An asparagine stands out on this face of the target, an HTH LytTR-type domain-containing protein from Bacteroidales: its polar amide sits right beside a patch of leucines. The binder is a nanobody, numbered sequentially along its chain, as is the target. All structures and outcomes here are computed rather than measured.

Target sequence: MCQNKSIMATGFLYLNTRNELIRLDCSKIVYMEGDGNYTNIVLVNKQKVAVCMNLSNMQQFISESLRERASIFARIGKRFIVNLNFIYKVQPLLQSLVVTDGVHFTFQLGISKEALKQLKDILVGRVPDRTQINVG

Starting binder: EVQLVESGGGLVQAGGSLRLFCAASGFTIEYHMMAWLRQAPGKRREWVALILGSGSTFYAKSVKDRFTISRDNAKNTVSLQMNSLKPEDTAIYFCAKLDTLPLDLSLSWGQGTQVTVSS

The predicted pose of the binder on its target:
């Protein structure tokens, strides 16, 4: 149950388990939340897909499977990977990130003040002290 | 190799308009958060405008309703239309790509294009 192999395809994640193949359109993923050795993937229709992979391994899997399309996602804090296209409110003092499509869903994610401050600074045009660019 | 090359800067009178262009190579802009930054003499670099992969746009308060960010995915370019320019808009303008899915968020930006607004 906890062993997944990816089939690379543009715009889709393929989660191949012993009993099923799950195909996820990356544009329909709202966020992913780490839960020990599992990652819960939350979709625009509010369904959750549990994957037997911790969040760090999920991050690597997404990067390898989606290549450039992985850029719609960002790791925010230790427990979340978030689809940046759905960000609505970044509230560091409330430790709250609100994501929505304006129509079908609204989620409030609890995320550390420091992680949200960094995200807010970038999104509101404030350049953080650590704006260094790594050469590839 | 990722490259961002800005153009379209120059000298313009207050109240005038300019359009900046950013040619991106080595990656596909469609899926990336792209931005315009600027740095005025003696000031820190700041965000001016942001466009998400979805097409949603955000603007600094000081430029909202005067500046418009857009992109052309077919040409792999990002543009900044600047209207009603003011002397305080004088700065070097940089096109930037937000890098994601590292431990920390970071930016890649080009060499910039100078915009000078005279009174």
């Amino acid at each position: 149950m906890c062993q997944n192999k990816s089939i690379m395809a543009t715009g889709f994640l393929y989660l191949n388990t012993r009993n099923e193949l799950i195909r996820l359109d990356c544009s329909k993923i709202v966020y992913m939340e780490g839960d020990g050795n599992y990652t819960n993937i939350v979709l625009v229709n509010k369904q959750k897909v549990a994957v037997c992979m911790n969040l760090s391994n999920m991050q690597q899997f997404i990067s390898e499977s989606l290549r450039e399309r992985a850029s719609i996602f960002a790791r925010i804090g230790k427990r979340f990977i978030v689809n940046l296209n759905f960000i609505y409110k970044v509230q560091p003092l409330l430790q709250s990130l609100v994501v929505t499509d304006g129509v079908h869903f609204t989620f409030q994610l609890g995320i550390s003040k420091e992680a949200l401050k960094q995200l807010k600074d970038i999104l509101v045009g404030r350049v953080p002290d650590r704006t260094q660019i790594n050469v590839g | 190799e990722v490259q961002l090359v800005e153009s379209g800067g120059g000298l313009v009178q207050a109240g005038g308009s300019l359009r900046l262009f950013c040619a991106a190579s080595g990656f596909t802009i469609e899926y990336h958060m792209m931005a315009w930054l600027r740095q005025a003499p003696g000031k820190r670099r700041e965000w001016v405008a942001l466009i998400l992969g979805s097409g949603s746009t955000f603007y600094a308060k000081s430029v909202k309703d005067r500046f418009t960010i857009s992109r052309d995915n077919a040409k792999n370019t990002v543009s900044l239309q600047m209207n009603s320019l003011k002397p305080e808009d004088t700065a070097i303008y940089f096109c930037a790509k937000l890098d994601t899915l590292p431990l920390d968020l970071s930016l890649s930006w080009g060499q910039g294009t100078q915009v000078t607004v005279s009174s």

That asparagine is target Asn85, and the starting binder meets it with the backbone of CDR2. CDR1 lies along target Glu68, Arg69 and Ser71, on a helix. CDR3 reaches from the target strand at Phe73 and Ala74 to helical Ile122 and the loop at Arg130. Each design is compared with the reference, meaning the best design so far, beginning with this binder.

## Design 1: M33F and S106W

With M33F and S106W, the binder is predicted to bind less avidly. Met33 in CDR1 rests against target Leu84 and Leu123, while Ser106 in CDR3 only grazes target Ile133. The variant cannot be placed reliably. Both swaps add rigid bulk, so crowding is plausible, but neither can be blamed alone.

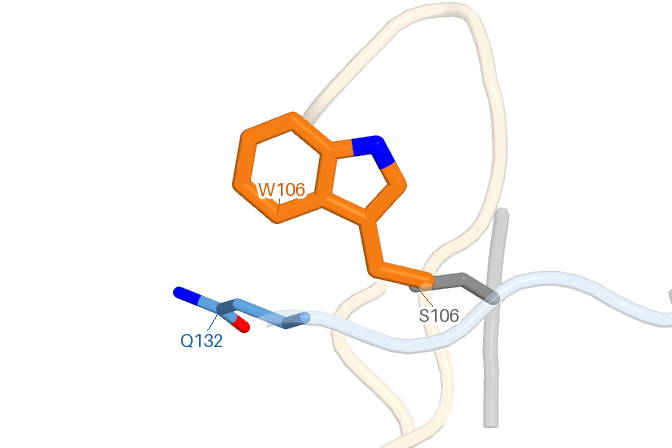
S106W near target Gln132, with the old side chain gray, the new one orange and the target blue. These views use one predicted model apiece and draw its polar contacts as dashes; the description keeps to bonds found in a majority of the models.

## Design 2: D104G

Here's the takeaway for D104G: predicted binding deteriorates. Asp104 in CDR3 forms a salt bridge with target Arg130, which glycine cannot do. No dependable pose emerges, so the missing charge is only a likely cause.

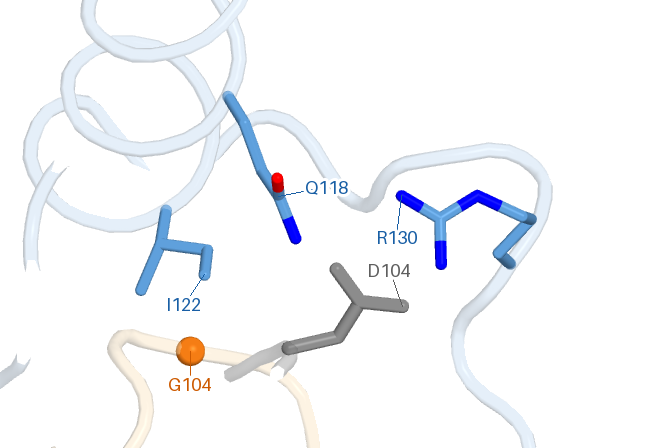
D104G laid onto the earlier pose, with target Gln118, Ile122 and Arg130.

## Design 3: L101H and L105A

L101H with L105A: a worse binder, by prediction. In CDR3, Leu101 leans on target Gln59 and Ala70, and Leu105 on target Ile122. Making one more polar and shortening the other could weaken that packing, but the pose is uncertain and their effects cannot be separated.

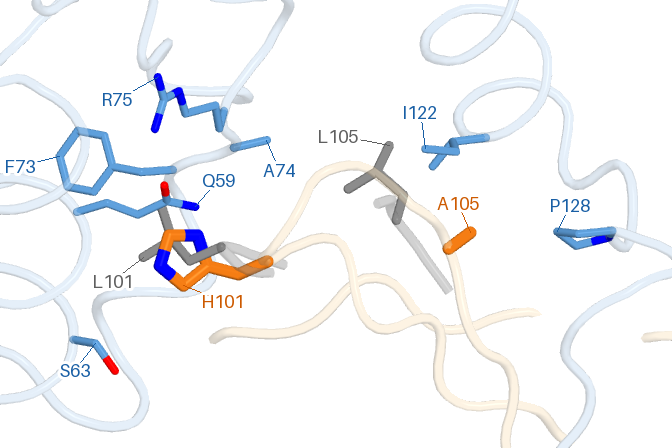
L101H and L105A, with target residues including Gln59, Phe73 and Ile122.

## Design 4: D104Y

As a variant of the reference, D104Y is predicted to be a weaker binder. Tyrosine cannot supply the salt bridge to target Arg130, and the complex is again poorly defined. With both a tiny and a large neutral residue faring worse, charge seems more relevant than size.

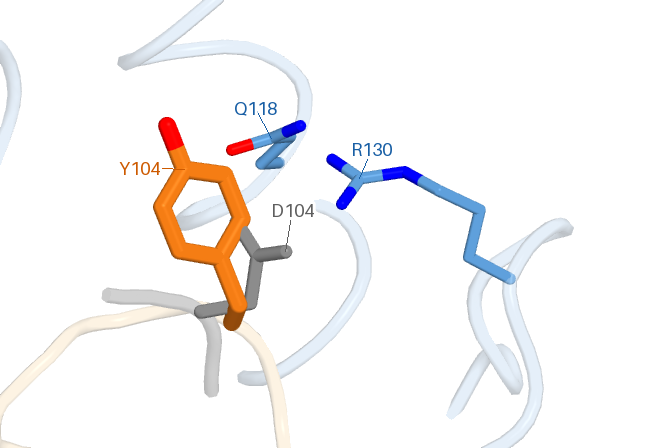
D104Y beside target Gln118 and Arg130.

## Design 5: Y31V

The binder carrying Y31V is computed to bind less well than the reference. Tyr31 in CDR1 lies against target Glu68 and Arg69 and hydrogen-bonds to the arginine. Short, nonpolar valine probably cannot do the same, though there is no trustworthy pose to inspect.

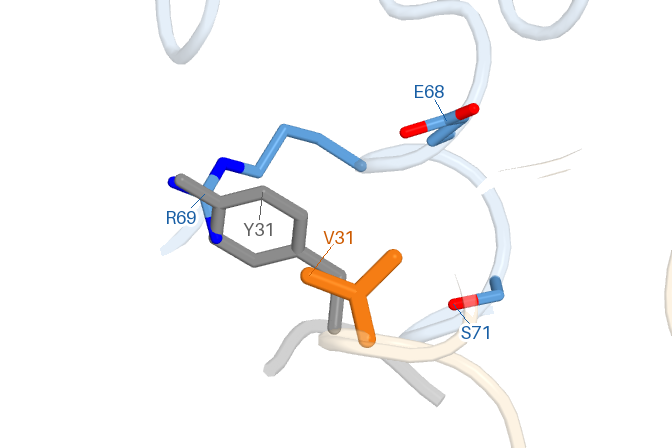
Y31V with target Glu68, Arg69 and Ser71.

## Design 6: L103G

For predicted binding, L103G is highly beneficial. Leu103 in CDR3 has no consistent contact, and glycine merely brushes target Gln59, so the changes lie elsewhere. The backbone of binder Tyr31 now hydrogen-bonds to target Ser71. In the framework, Leu37 meets target Gly125, and Trp47 pairs backbone to backbone with target Val124. Meanwhile, binder Leu98 leaves target Ile122, and Thr100 loses its bond to the target's Phe73 backbone.

Glycine allows backbone angles that leucine disfavors, which may let CDR3 relax and the whole binder seat better. This design becomes the reference.

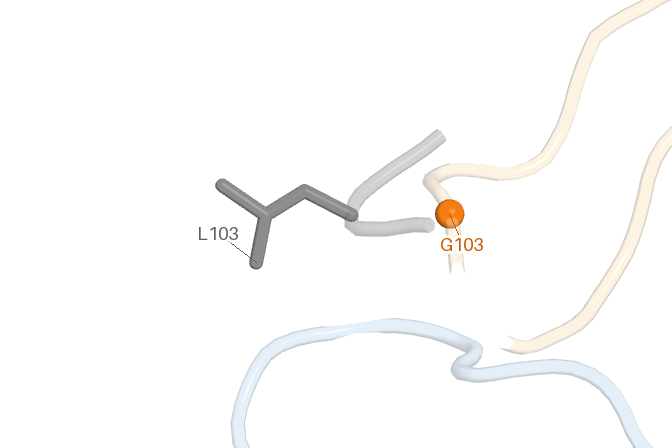
L103G, with the old binder laid onto the new pose and no target residue near enough to draw.

## Design 7: L50Y and L52K

With L50Y and L52K, the binder is expected to bind more avidly. In CDR2, Leu50 has no persistent contact in the reference, whereas Tyr50 lies against target Leu123 and hydrogen-bonds to its backbone. Lys52 keeps leucine's packing against target Asn85 and adds hydrogen bonds to the backbone of Asn85 and Ile87.

Exposed carbonyls suit hydroxyl and ammonium donors, which probably explains the gain, although the credit belongs to the pair. Both swaps carry forward.

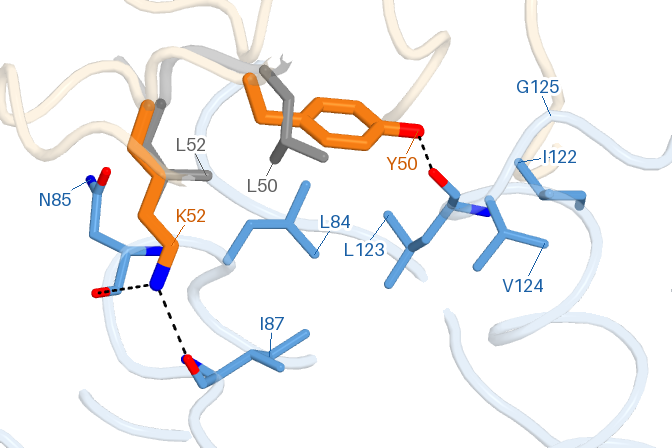
L50Y and L52K, with target residues including Asn85, Ile87 and Leu123.

## Design 8: T100I

The takeaway for T100I is that predicted binding deteriorates sharply. Thr100 in CDR3 tucks against target Ser71, Ala74 and Leu84, with its hydroxyl bonded to the Ser71 backbone. Isoleucine removes that hydroxyl and adds bulk. Either could explain why no convincing pose appears.

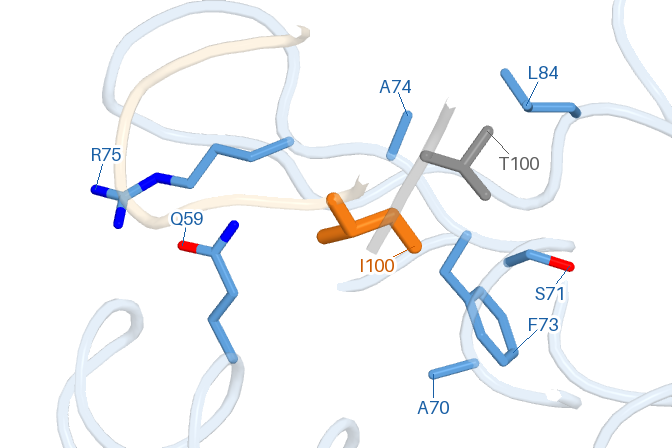
T100I among target residues including Ser71, Ala74 and Leu84.

## Design 9: K52F

K52F: essentially no change in predicted binding. Phenylalanine gives up lysine's hydrogen bonds to the target backbone at Asn85 and Ile87, but rests against Leu84 as well as Asn85. Nonpolar contact apparently makes up the difference. The reference keeps Lys52.

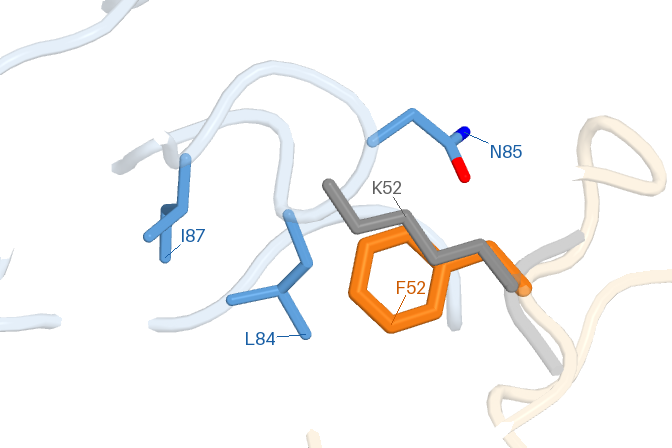
K52F with target Leu84, Asn85 and Ile87.

## Design 10: Y31N

As a variant of the reference, Y31N is modelled as a weaker binder. Asparagine touches target Ile72 but loses tyrosine's packing and hydrogen bond with Arg69, along with the backbone bond to Ser71. A small polar side chain seems to lack the necessary reach, much as valine does.

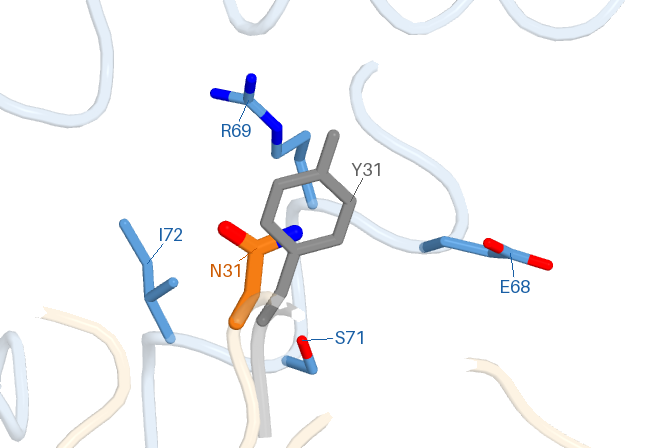
Y31N with target Glu68, Arg69, Ser71 and Ile72.

## Design 11: Y31W and L107T

Computationally, the binder carrying Y31W and L107T compares unfavorably with the reference. Trp31 covers target Glu68 and Arg69 and keeps the backbone bond to Ser71, but lacks tyrosine's hydrogen bond to Arg69. In CDR3, Leu107 skims target Ile122 and Gly125, and threonine skims Ile122, Val127 and Arg130. The missing bond may matter, but either swap could be responsible.

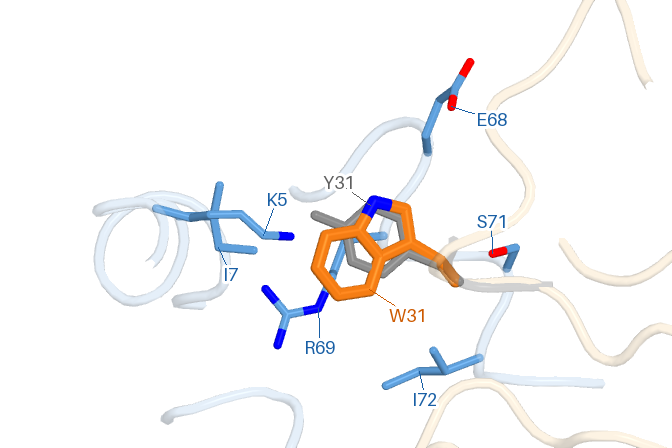
Y31W with target residues including Glu68, Arg69 and Ser71.

## Design 12: T28R and L101E

For predicted binding, T28R with L101E is very harmful. Thr28 in CDR1 hydrogen-bonds to target Glu68 through side chain and backbone. Binder Leu101 now nestles among target Gln59, Ala70, Phe73 and Ala74, pairing backbones with Phe73.

The variant finds no reliable placement. Burying a carboxylate in that largely nonpolar spot could be costly, as could losing the threonine hydroxyl, and this design cannot distinguish them.

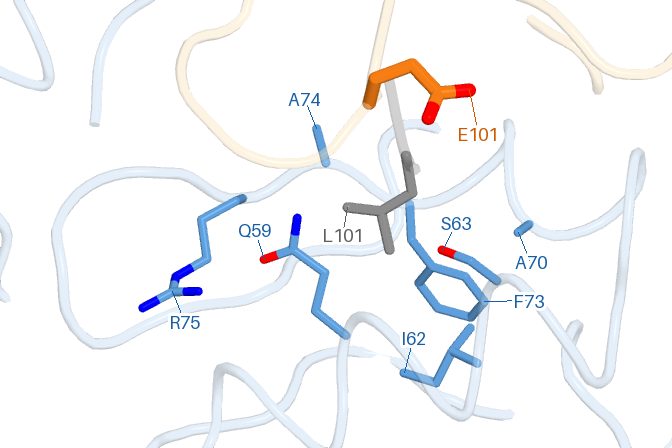
L101E laid onto the earlier pose, with target residues including Gln59, Ala70, Phe73 and Ala74.

## Design 13: S54R

With S54R, the binder is expected to bind far less avidly. Arginine still touches target Asn85, but the hydrogen bonds to it from the CDR2 backbone at positions 53 and 54 disappear. Binder Lys52 also releases target Ile87, and Leu37 leaves target Gly125. The long side chain seems to dislodge a closely fitted turn.

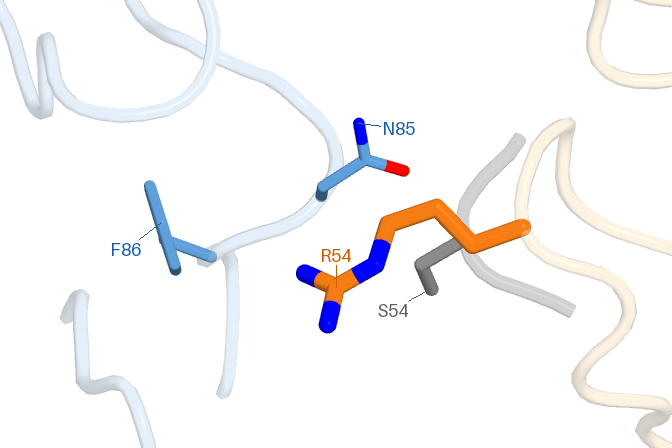
S54R beside target Asn85 and Phe86.

## Design 14: T28Y

Here's the takeaway for T28Y: computed binding falls steeply. The ring lies against target Lys5 and Glu68, but threonine's hydrogen bonds to Glu68 are gone. Binder Tyr31 and Gly53 lose their bonds to target Arg69 and Asn85, respectively, and Leu98 comes off target Leu123. Such scattered losses suggest that bulk here shifts the whole binder.

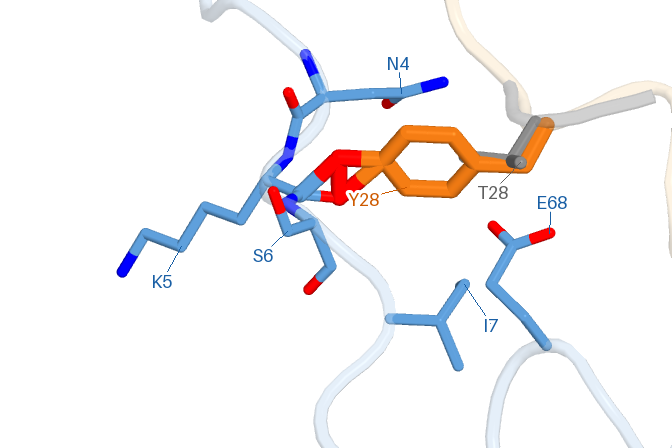
T28Y with target residues including Lys5 and Glu68.

## Design 15: Y31E

Y31E: a worse binder in the prediction. Glutamate keeps the packing against target Arg69 and the backbone bond to Ser71, and even forms a salt bridge with the arginine. However, binder Leu37 leaves target Gly125, and Gly53 loses its bond to target Asn85. Complementary charge apparently cannot replace the fit of tyrosine.

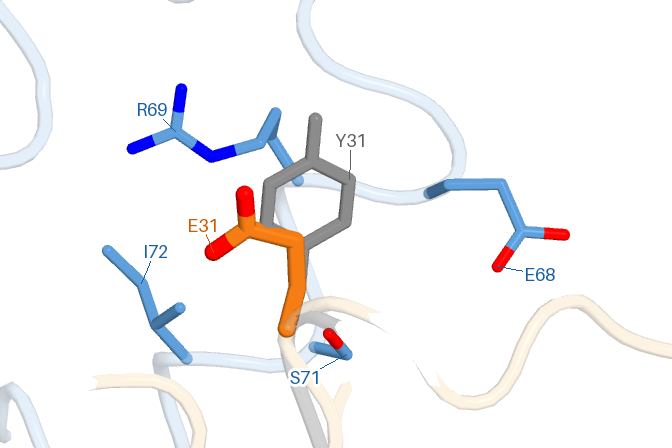
Y31E with target Glu68, Arg69, Ser71 and Ile72.

## Design 16: L105T

As a variant of the reference, L105T is predicted to bind about equally well. Leucine's packing against target Leu119 and Ile122 gives way to a hydrogen bond to the Arg75 backbone. Binder Leu98 picks up target Leu84, and Leu107 takes over target Ile122, though Leu37 leaves target Gly125. Neighbors seem to compensate, and the reference keeps Leu105.

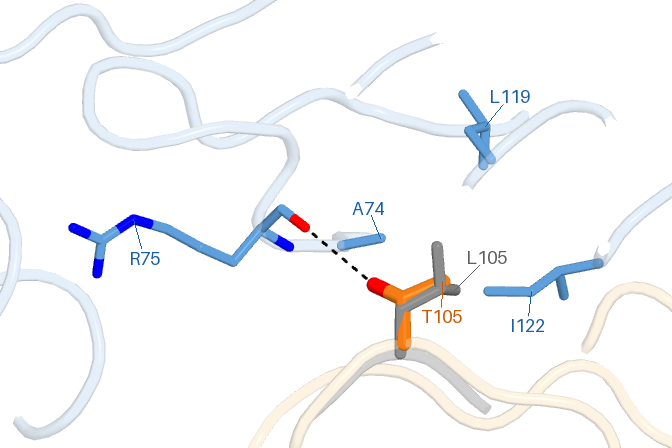
L105T with target Ala74, Arg75, Leu119 and Ile122.

## Design 17: G53P

The binder carrying G53P is computed to bind better than the reference. Glycine's backbone bond to target Asn85 is replaced by a proline ring resting on Ile72 and Asn85. Binder Ser54 gains a side-chain hydrogen bond to that asparagine, and His32 gains one to target Ser71. The binder's Tyr31 backbone switches from target Ser71 to the Ile72 backbone, while Leu37 and Thr100 lose packing against target Gly125 and Ser71, respectively.

Proline may both fill space and stiffen the CDR2 turn in a useful shape. The swap carries forward.

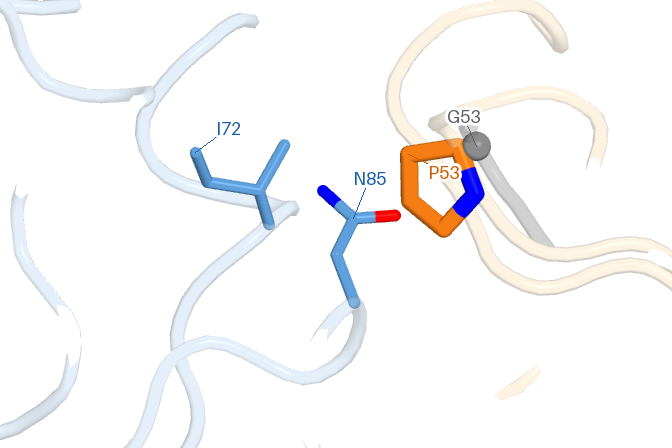
G53P beside target Ile72 and Asn85.

## Design 18: T100S

For predicted binding, T100S is inconsequential. Serine preserves the hydrogen bond to the target's Ser71 backbone and the contact with Ala74, and also packs against Ser71. Binder Tyr31 regains its backbone bond to that serine. Set beside T100I, this suggests that the hydroxyl matters and the methyl is dispensable. Thr100 stays.

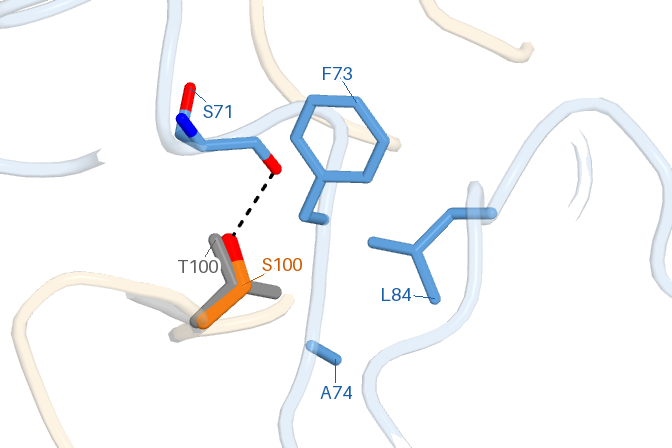
T100S with target Ser71, Phe73, Ala74 and Leu84.

## What the target wants

The best overall is design 17, which carries L50Y, L52K, G53P and L103G. It has a confidently modelled interface and is predicted to bind far better than the start.

Final binder: EVQLVESGGGLVQAGGSLRLFCAASGFTIEYHMMAWLRQAPGKRREWVAYIKPSGSTFYAKSVKDRFTISRDNAKNTVSLQMNSLKPEDTAIYFCAKLDTLPGDLSLSWGQGTQVTVSS

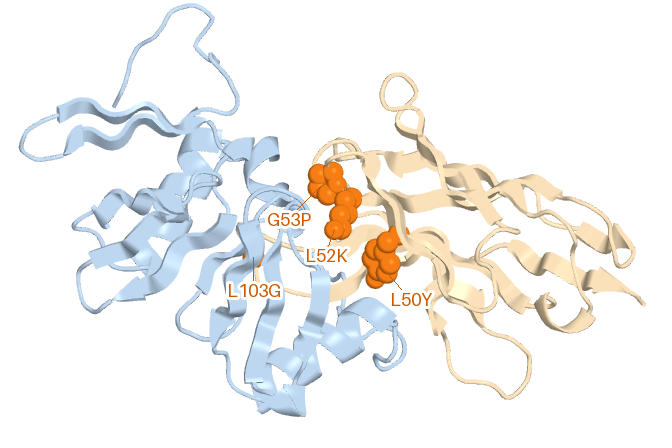
The final complex, with the target pale blue, the binder pale orange and side chains that differ from the start as orange spheres.

Along the target's Glu68 to Ala74 stretch, the predictions favor small hydroxyl-bearing side chains at close quarters: threonine at binder position 28, and threonine or serine at 100. Tyrosine is preferred at 31, against target Glu68 and Arg69. Leucine appears to suit 101, although it is only ever swapped alongside another residue. Nearby, glycine is strongly favored over leucine at 103, probably for the loop shape it permits.

Around target Asn85, the predictions favor a compact turn of Pro53 and Ser54, with either lysine's hydrogen bonds or phenylalanine's packing at 52. The target's nonpolar patch of Leu84, Leu119, Ile122, Leu123 and Val124 is covered by binder Met33, Trp47, Tyr50, Leu98, Leu105 and Leu107, with threonine tolerated at 105. Framework Arg45 and Trp109 engage the target loop at Val127 and Asp129, though no swap tests them.

The predictions most clearly disfavor bulky replacements at binder positions 28, 54 and 100. They also argue against replacing Tyr31 and, at least in the starting binder, against removing the charge of Asp104. A new contact, even a salt bridge, can come with weaker predicted binding when the surrounding hydrogen bonds and packing slip.